An arginine on one of the target's helices sits at the heart of this site, close to a pair of glycines that leave the helix surface open. The target is a TetR family transcriptional regulator from Kordiimonadales, possibly a single domain of it, and the binder is a 124-residue nanobody. Nothing here has been measured: every structure and outcome is a prediction.

Target sequence: MPRVARLSRADLTQAFHDVFSARGYDGASLSALAEAAGLRKATLYHHFPGGKKTMARQVLAHAGGRLRTLVLAPLHGEEDAGARLRNSLDGTALYYGGHVPVCLMNALMFGEGAFLFGPQIRTAVAVWRQGLAAALAETRFAAGDAQDEARAALDHIQGALVRCRLEGGRGPLEQALDMLRHRWS

Starting nanobody: QVQLVESGGSLVQPGGSLRLSCAASGRTFIVNVMGWFRQAPGKEREFVAAIQVLFGNTNYADSAKGRFTLSRDNTKNTVYLQMNSLKPDDTAVYYCAASVGDDWGLGPEDYLYWGQGTQVTVSS

In silico complex, binder last:
Amino acid sequence: MPRVARLSRADLTQAFHDVFSARGYDGASLSALAEAAGLRKATLYHHFPGGKKTMARQVLAHAGGRLRTLVLAPLHGEEDAGARLRNSLDGTALYYGGHVPVCLMNALMFGEGAFLFGPQIRTAVAVWRQGLAAALAETRFAAGDAQDEARAALDHIQGALVRCRLEGGRGPLEQALDMLRHRWS
Amino acid sequence: QVQLVESGGSLVQPGGSLRLSCAASGRTFIVNVMGWFRQAPGKEREFVAAIQVLFGNTNYADSAKGRFTLSRDNTKNTVYLQMNSLKPDDTAVYYCAASVGDDWGLGPEDYLYWGQGTQVTVSS
């Protein structure tokens, strides 16, 4: 009998991540998700009876774990604030992996995705901003300036991700992160 | 290093309710998943429920669905397991567990940190 090649749970999550990141929640058809997983649509429903919402929840949960490990946890480490900020920026480069990096949280904030996931995404962005601001306030920034600096940095990273998509490469993201490393040195 | 301390285990009558708590301390920002396992006498430790810290998504064992609710207090690094409609089969030591991994593990091998356990006994 032919051996059926099946993706692991992690590989399925990554395949769905790529579809949702490229097309958003509304644009990610069940056919596209099944194709990315290497499954027929009926087989996809058997594994995910809760449908597209359940798949998107799984993808977001996985991305949340990566965000905490790579980006957020370093901000609360034992090193001095400058090192914590550099480690978080290095983690940000890893978090937004791939040749043309895309922000899953931003991609999910259109149409029905915004309704379903907006509160969770808003909370995650606030945690990130607050962690940056707290570390920045331990450097040369006063507390109010640290809040403004953190907000501007996250806006800059998002703008750079848009430019990555427009230019077809990682260059803008790498440039933005290098500028922040210098600015916070 | 993360420490987990469970509380709330008790003797309850069948049909009763009980709320377990697990407080995390130490380097809690490395924790991505907090969950509950249980071990009845003579049985293997089994998954009950888990919550993803950042986005609050939950996963439940079939035996817990509809009766147990897992929630998290973001300000206190504490998770709660609300257990309703308790049955004698729910009698076990309940363990809090934490994972630092990216994925949701259902097996105990995916969890790096464990509490000491709290006894839940459901009997007439």

Numbering runs sequentially along each chain, with no antibody scheme. At the start, the binder's CDR1 lies by target Arg68, CDR2 stretches from target Arg57 to Ala124, and CDR3 meets target Ala61, His62 and Arg66. All mutations are in the binder, and each variant is built on and compared with the template, the best design up to that point.

## Variant 1: position 52

With p.Gln52Glu, binding is expected to increase relative to the template. This CDR2 residue rests against target Ala61 both before and after. Glutamate keeps glutamine's shape and adds a negative charge, which might suit an arginine-rich helix, but no salt bridge appears and the contacts do not explain the gain. Glu52 is carried forward.

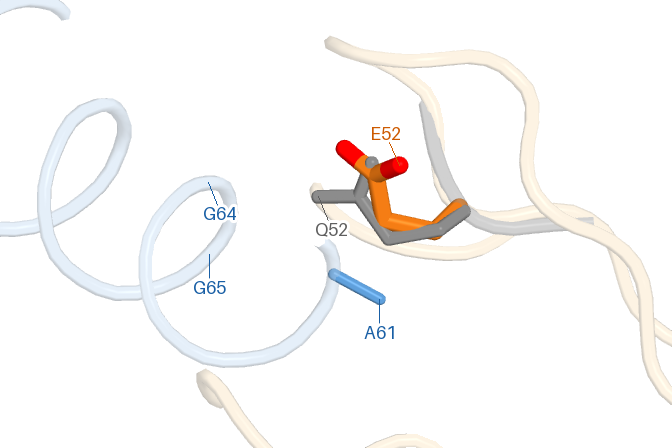
Binder p.Gln52Glu beside target Ala61, Gly64 and Gly65, with the old side chain gray, the new one orange and the target blue. Only one of the repeated predictions is pictured each time, with dashes for its possible hydrogen bonds; the text goes by what most predictions agree on, which may be fewer bonds.

## Variant 2: position 54

p.Leu54Phe is predicted to weaken binding greatly. In the template, CDR2's Leu54 nestles among target Gly64, Leu67, Arg68 and Ala124, whereas the variant yields no reliable complex. A rigid ring is probably too bulky for this hollow between helices. Leu54 stays.

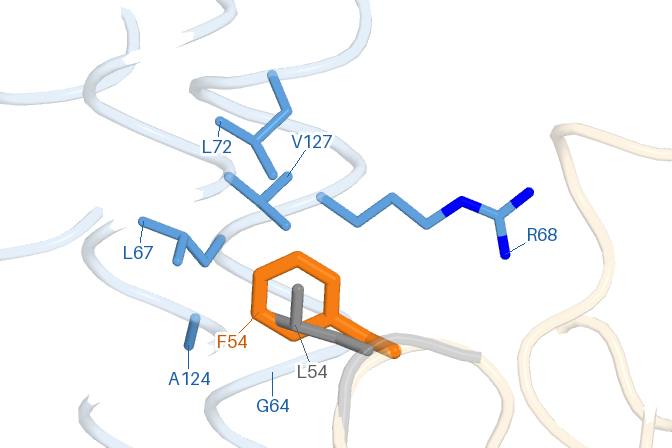
Binder p.Leu54Phe among target Gly64, Leu67, Arg68, Leu72, Ala124 and Val127.

## Variant 3: positions 54 and 110

Upon p.Leu54Ser + p.Asp110Thr, the complex is predicted to form far less readily. The binder can no longer be placed with confidence. Serine would leave the leucine's hydrophobic hollow largely empty, and threonine cannot keep the salt bridge from CDR3's Asp110 to target Arg6. Either loss could matter, and neither mutation is kept.

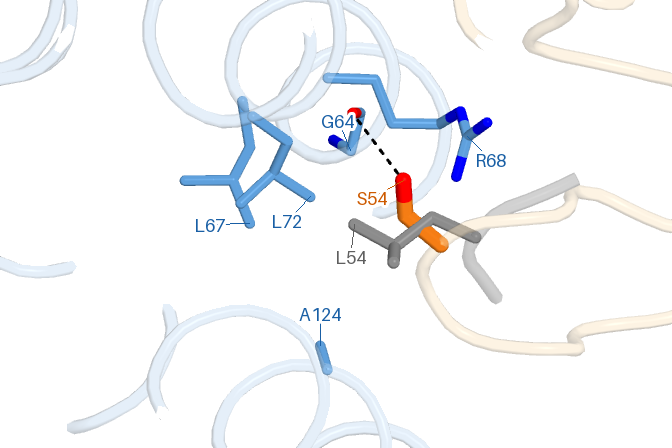
Binder p.Leu54Ser with target Gly64, Leu67, Arg68, Leu72 and Ala124.

## Variant 4: position 102

Predicted binding improves with p.Asp102Val. In the template, CDR3's Asp102 touches target Gly65 without making a salt bridge; valine covers both Gly65 and Arg66. A small nonpolar side chain plausibly sits more comfortably on this exposed stretch of helix than a charge that must shed water. The gain comes even though binder Asp103 loses its salt bridge to target Arg9. Val102 joins the template.

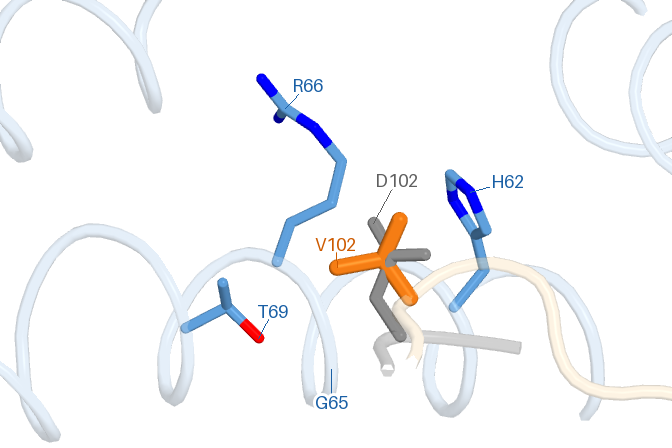
Binder p.Asp102Val near target His62, Gly65, Arg66 and Thr69.

## Variant 5: positions 28 and 31

With p.Thr28Ile + p.Val31Leu, computed binding comes out much weaker than for the template. Both positions are in CDR1. Residue 28 only grazes target Arg68 in either form, and residue 31 keeps its backbone hydrogen bond to that arginine. The contacts leave the drop unexplained, though the new side chains might disturb the loop itself. Both mutations are dropped.

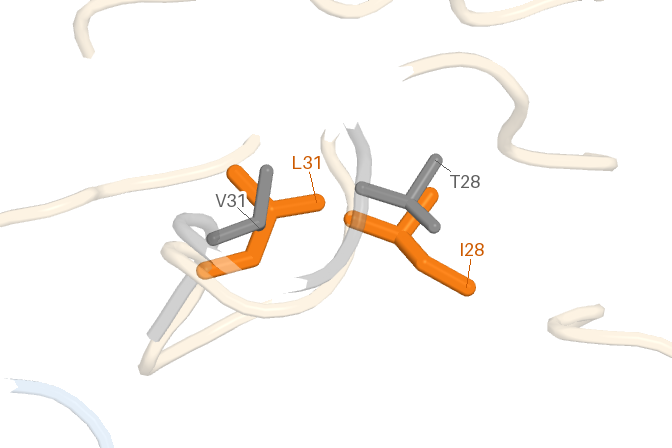
Binder p.Thr28Ile + p.Val31Leu, with no target residue near enough to be drawn.

## Variant 6: position 55

The predicted effect of p.Phe55Trp on binding is a large reduction. CDR2's Phe55 lies against target Leu60, Gly64, Met105, Gln120, Ile121 and Ala124, and its backbone hydrogen-bonds to Gln120. With tryptophan, no dependable arrangement emerges, suggesting that this mostly hydrophobic pocket lacks room for a double ring. Phe55 remains.

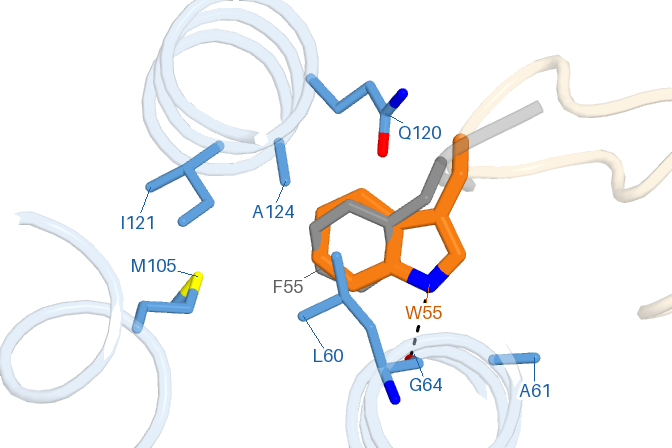
Binder p.Phe55Trp among target Leu60, Gly64, Met105, Gln120, Ile121 and Ala124.

## Variant 7: positions 31 and 52

Once p.Val31Thr + p.Glu52Asp is introduced, binding is expected to decrease. Thr31 preserves the backbone hydrogen bond to target Arg68, Asp52 still touches target Ala61, and binder Thr28 even gains a backbone bond to Arg68. The cost may lie in added polarity at 31 or shorter reach at 52, but the contacts show neither. The template is unchanged.

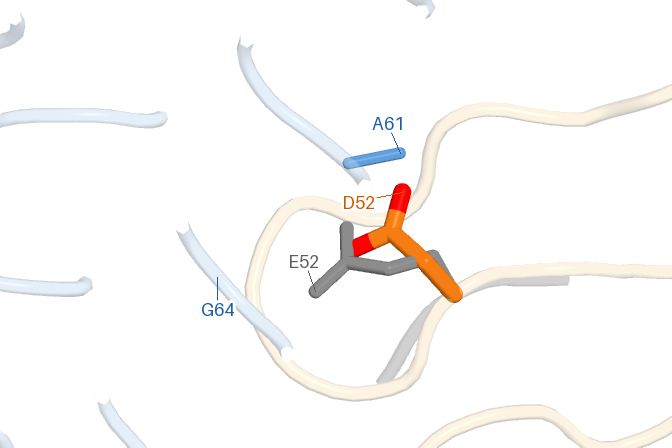
Binder p.Glu52Asp next to target Ala61 and Gly64.

## Variant 8: position 29

In the calculations, p.Phe29Leu weakens binding sharply. CDR1's Phe29 rests its ring on target Ala73 and His76, where the helix runs into a loop, while its backbone hydrogen-bonds to Arg68. The leucine variant has no trustworthy placement. Hydrophobicity alone seems insufficient here, perhaps because a flat ring fits better against the histidine. Leucine is not adopted.

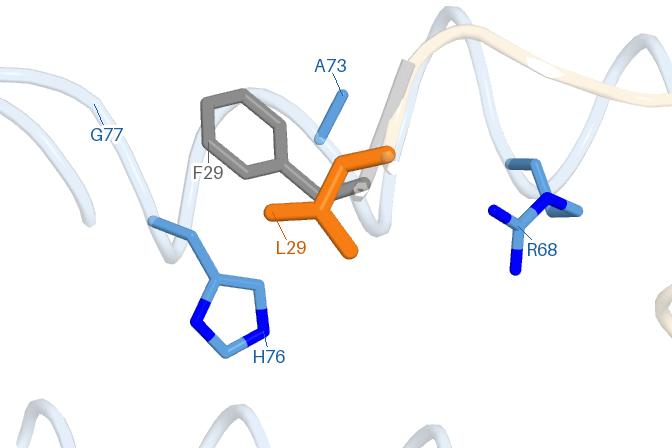
Binder p.Phe29Leu with target Arg68, Ala73, His76 and Gly77.

## Variant 9: positions 32 and 52

Upon p.Asn32Pro + p.Glu52Pro, the modelled complex forms much less readily. In the template, CDR1's Asn32 touches target Gly65 and hydrogen-bonds to Arg68 and Thr69, while Glu52 meets target Ala61. The variant's binding mode is uncertain. Proline lacks asparagine's hydrogen-bonding amide and could distort either loop, so the loss cannot be assigned to one position. Both are discarded.

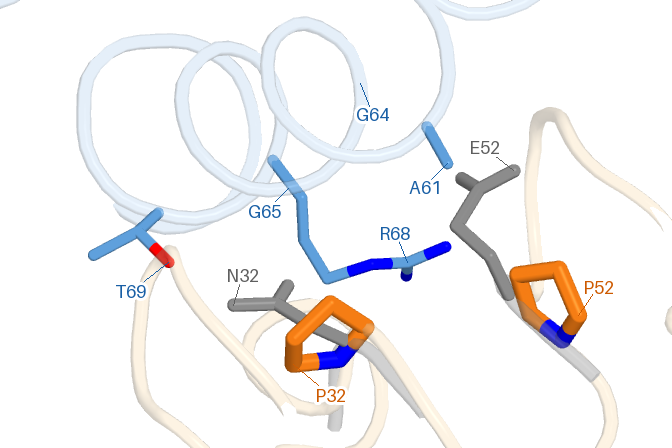
Binder p.Asn32Pro + p.Glu52Pro along target Ala61, Gly64, Gly65, Arg68 and Thr69.

## Variant 10: positions 54 and 57

Binding with p.Leu54Tyr + p.Asn57Ser is predicted to worsen greatly. No convincing complex is found. Tyrosine probably overfills the hollow where Leu54 reaches target Leu67, Ala124 and Val127, as phenylalanine seemed to. Serine may also be too short for the hydrogen bonds that CDR2's Asn57 makes to target Gln120 and the backbone of target Arg57. The template stands.

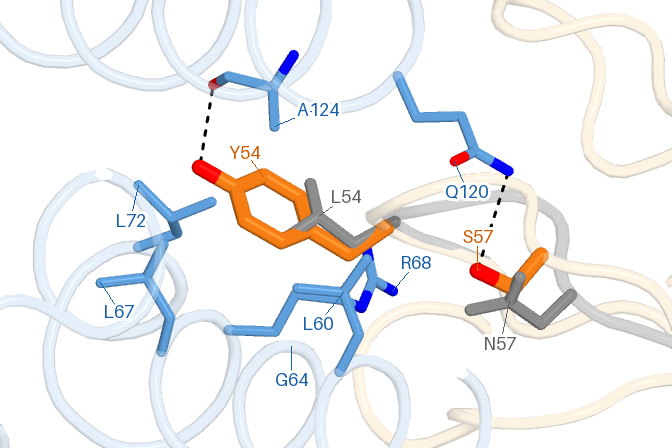
Binder p.Leu54Tyr + p.Asn57Ser near target Leu60, Gly64, Leu67, Arg68, Gln120 and Ala124.

## Variant 11: positions 57 and 104

With p.Asn57Gln + p.Trp104Met, predicted binding comes out stronger than for the template. The longer Gln57 gives up the bonds to target Gln120 and the Arg57 backbone, but hydrogen-bonds to Arg57 in a new way and lies against both it and Ala61. CDR3's residue 104 only brushes target Ala61 before and after, while binder Asp103 gains contact with target His62. Better coverage of the helix may help, although the mutations cannot be credited separately. Both are carried forward.

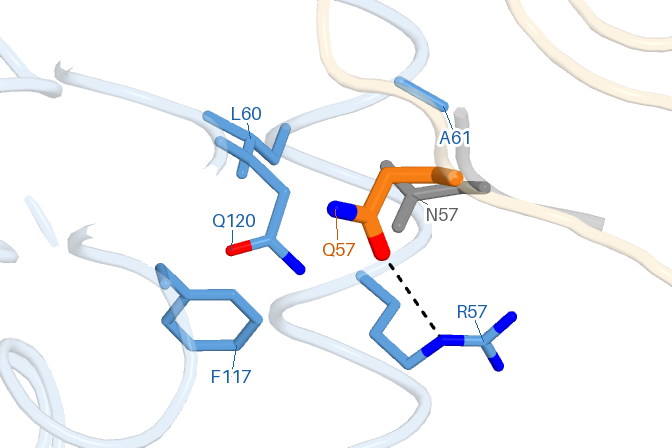
Binder p.Asn57Gln with target Arg57, Leu60, Ala61, Phe117 and Gln120.

## Variant 12: position 54

The computed effect of p.Leu54Asp on binding is a steep reduction. Leu54 is surrounded by target Gly64, Leu67, Arg68, Leu72, Ala124 and Val127, and with aspartate the binder finds no credible position. Burying a charge in this largely nonpolar space is likely costly, even with an arginine alongside. Leucine is retained.

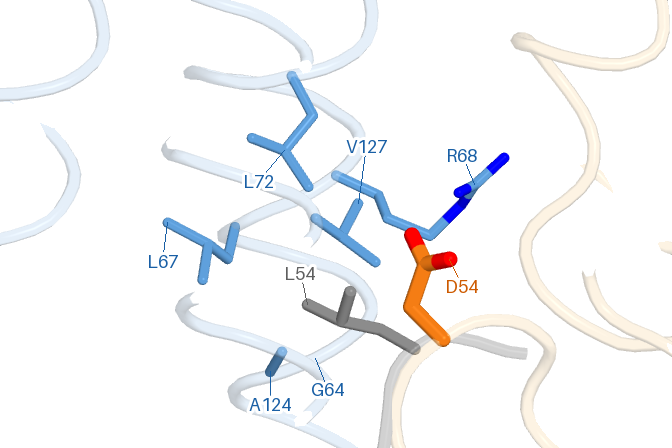
Binder p.Leu54Asp laid onto the template's pose, among target Gly64, Leu67, Arg68, Leu72, Ala124 and Val127.

## Variant 13: positions 29 and 57

With p.Phe29Tyr + p.Gln57Val in place, binding is expected to increase. Tyr29 reproduces phenylalanine's contacts with target Ala73, His76 and Gly77 and its backbone bond to Arg68. Val57 forgoes the hydrogen bond to target Arg57 but still lies against Arg57 and Ala61, and binder Glu52 now reaches target Gly64. Compact nonpolar packing may be enough at position 57, though this variant isolates neither mutation. Both enter the template.

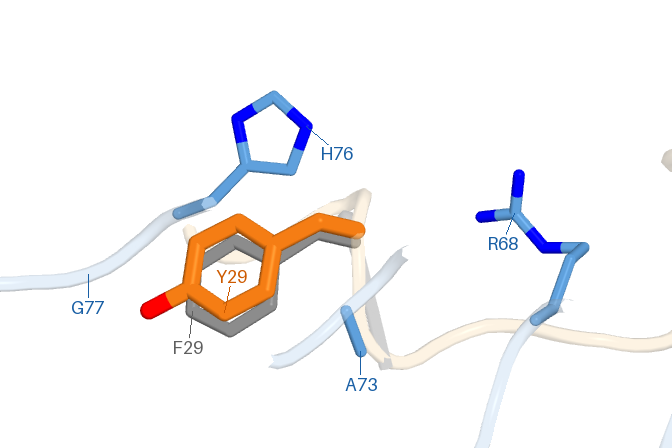
Binder p.Phe29Tyr against target Arg68, Ala73, His76 and Gly77.

## Variant 14: positions 55 and 100

p.Phe55Ser + p.Val100Leu is predicted to weaken binding severely. The complex cannot be modelled reliably. Serine would vacate the pocket that Phe55 fills between target Leu60, Met105 and Ile121, whereas CDR3's Val100 only skims target Thr69. Losing the ring is the likelier cause, but Leu100 may contribute. Neither is kept.

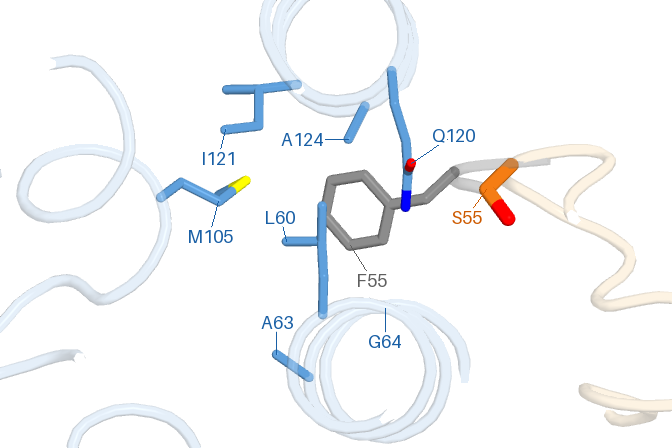
Binder p.Phe55Ser among target Leu60, Gly64, Met105, Gln120, Ile121 and Ala124.

## Variant 15: position 29

Upon p.Tyr29Trp, the complex is predicted to form about as readily. Tryptophan keeps the backbone bond to target Arg68 and covers the same Ala73, His76 and Gly77. This edge of the site appears open enough for a larger ring, without rewarding it. Tyr29 stays.

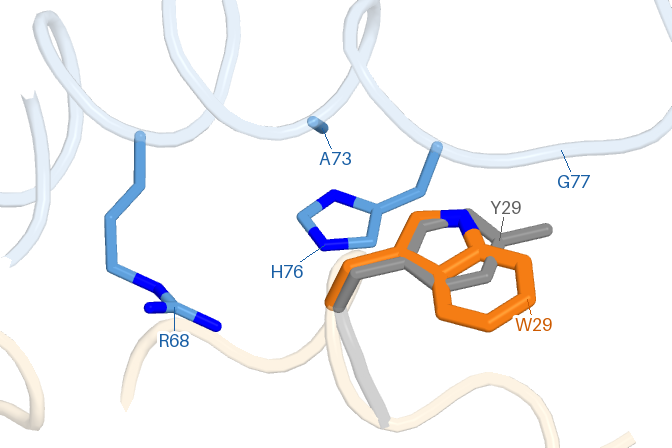
Binder p.Tyr29Trp against target Arg68, Ala73, His76 and Gly77.

## Variant 16: position 58

Predicted binding roughly holds with p.Thr58Asp. CDR2's Thr58 hydrogen-bonds to target Arg57 through both backbone and side chain; aspartate keeps the former and turns the latter into a salt bridge. At the rim of an interface, such a charge pair may only repay the cost of displacing water. Thr58 remains.

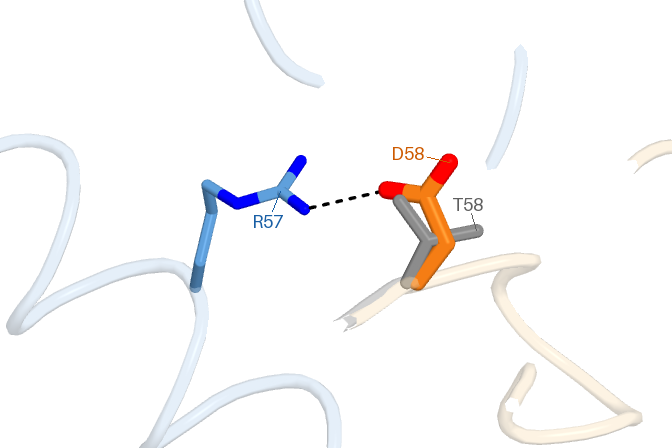
Binder p.Thr58Asp facing target Arg57.

## Variant 17: positions 29 and 58

With p.Tyr29Asn + p.Thr58Ser, computed binding comes out weaker than for the template. Asn29 keeps the backbone bond to target Arg68, touches His76 and hydrogen-bonds to the Ala73 backbone, but no longer covers Ala73 or Gly77. Ser58 retains only the backbone bond to target Arg57, and binder Asp103 loses contact with target His62. Any of these losses could contribute, and both mutations are left behind.

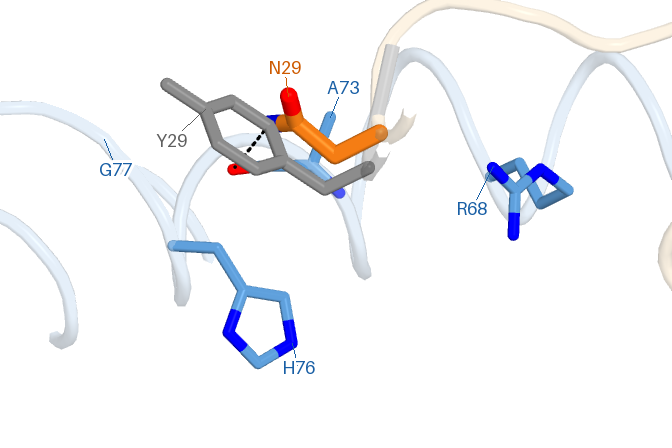
Binder p.Tyr29Asn with target Arg68, Ala73, His76 and Gly77.

## Variant 18: positions 29 and 52

The predicted effect of p.Tyr29Phe + p.Glu52Gln on binding is about neutral. Both restore starting residues and keep the template's contacts: Phe29 with target Arg68, Ala73, His76 and Gly77, and Gln52 with target Ala61 and Gly64. Elsewhere, binder Arg27 gains a salt bridge to target Glu78, while binder Asn32 loses its bond to Arg68. Unless these shifts mask a loss, tyrosine's hydroxyl and glutamate's charge matter little in this background. The template is kept.

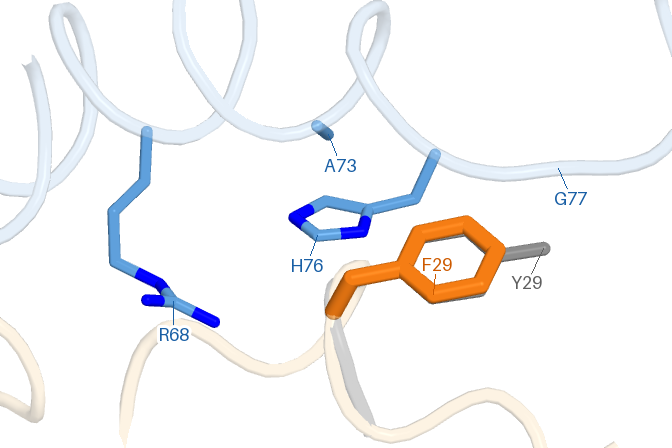
Binder p.Tyr29Phe against target Arg68, Ala73, His76 and Gly77.

## The resulting design

The best design overall is variant 13, which differs from the start by p.Phe29Tyr + p.Gln52Glu + p.Asn57Val + p.Asp102Val + p.Trp104Met. It is predicted to bind far better than the starting nanobody, through a confidently modelled interface.

Final nanobody: QVQLVESGGSLVQPGGSLRLSCAASGRTYIVNVMGWFRQAPGKEREFVAAIEVLFGVTNYADSAKGRFTLSRDNTKNTVYLQMNSLKPDDTAVYYCAASVGVDMGLGPEDYLYWGQGTQVTVSS

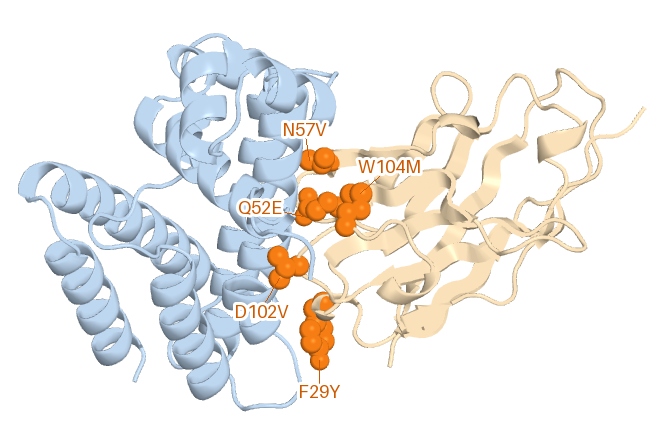
The whole final complex, with the target pale blue, the binder pale orange and side chains that differ from the start as orange spheres.

## What this target wants

The predictions favor a closely fitted hydrophobic core in CDR2: binder Leu54 in the hollow by target Leu67, Leu72 and Val127, and binder Phe55 in the pocket by target Leu60, Met105 and Ile121. Every variant altering either, whether with a bulkier, smaller or charged side chain, fares far worse.

In CDR1, they favor an aromatic ring at position 29 against target Ala73, His76 and Gly77, with phenylalanine, tyrosine and tryptophan all accommodated. Target Arg68 is held by the backbone of binder residues 28, 29 and 31 and by Asn32, which also bonds to target Thr69. Thr28, Val31 and Asn32 are best preserved, although they were only changed in paired mutations.

Along the target helix, the models prefer binder Val102 to aspartate over Gly65 and Arg66, and accept Glu or Gln at 52 over Ala61 and Gly64. Binder Val57 and Met104 belong to improved variants but lack individual evidence. Binder position 58 takes Thr or Asp opposite target Arg57, with no clear reward for the salt bridge. The changes to avoid, on these predictions, are resizing or charging the CDR2 core, removing the ring at 29, and placing prolines at 32 and 52 together.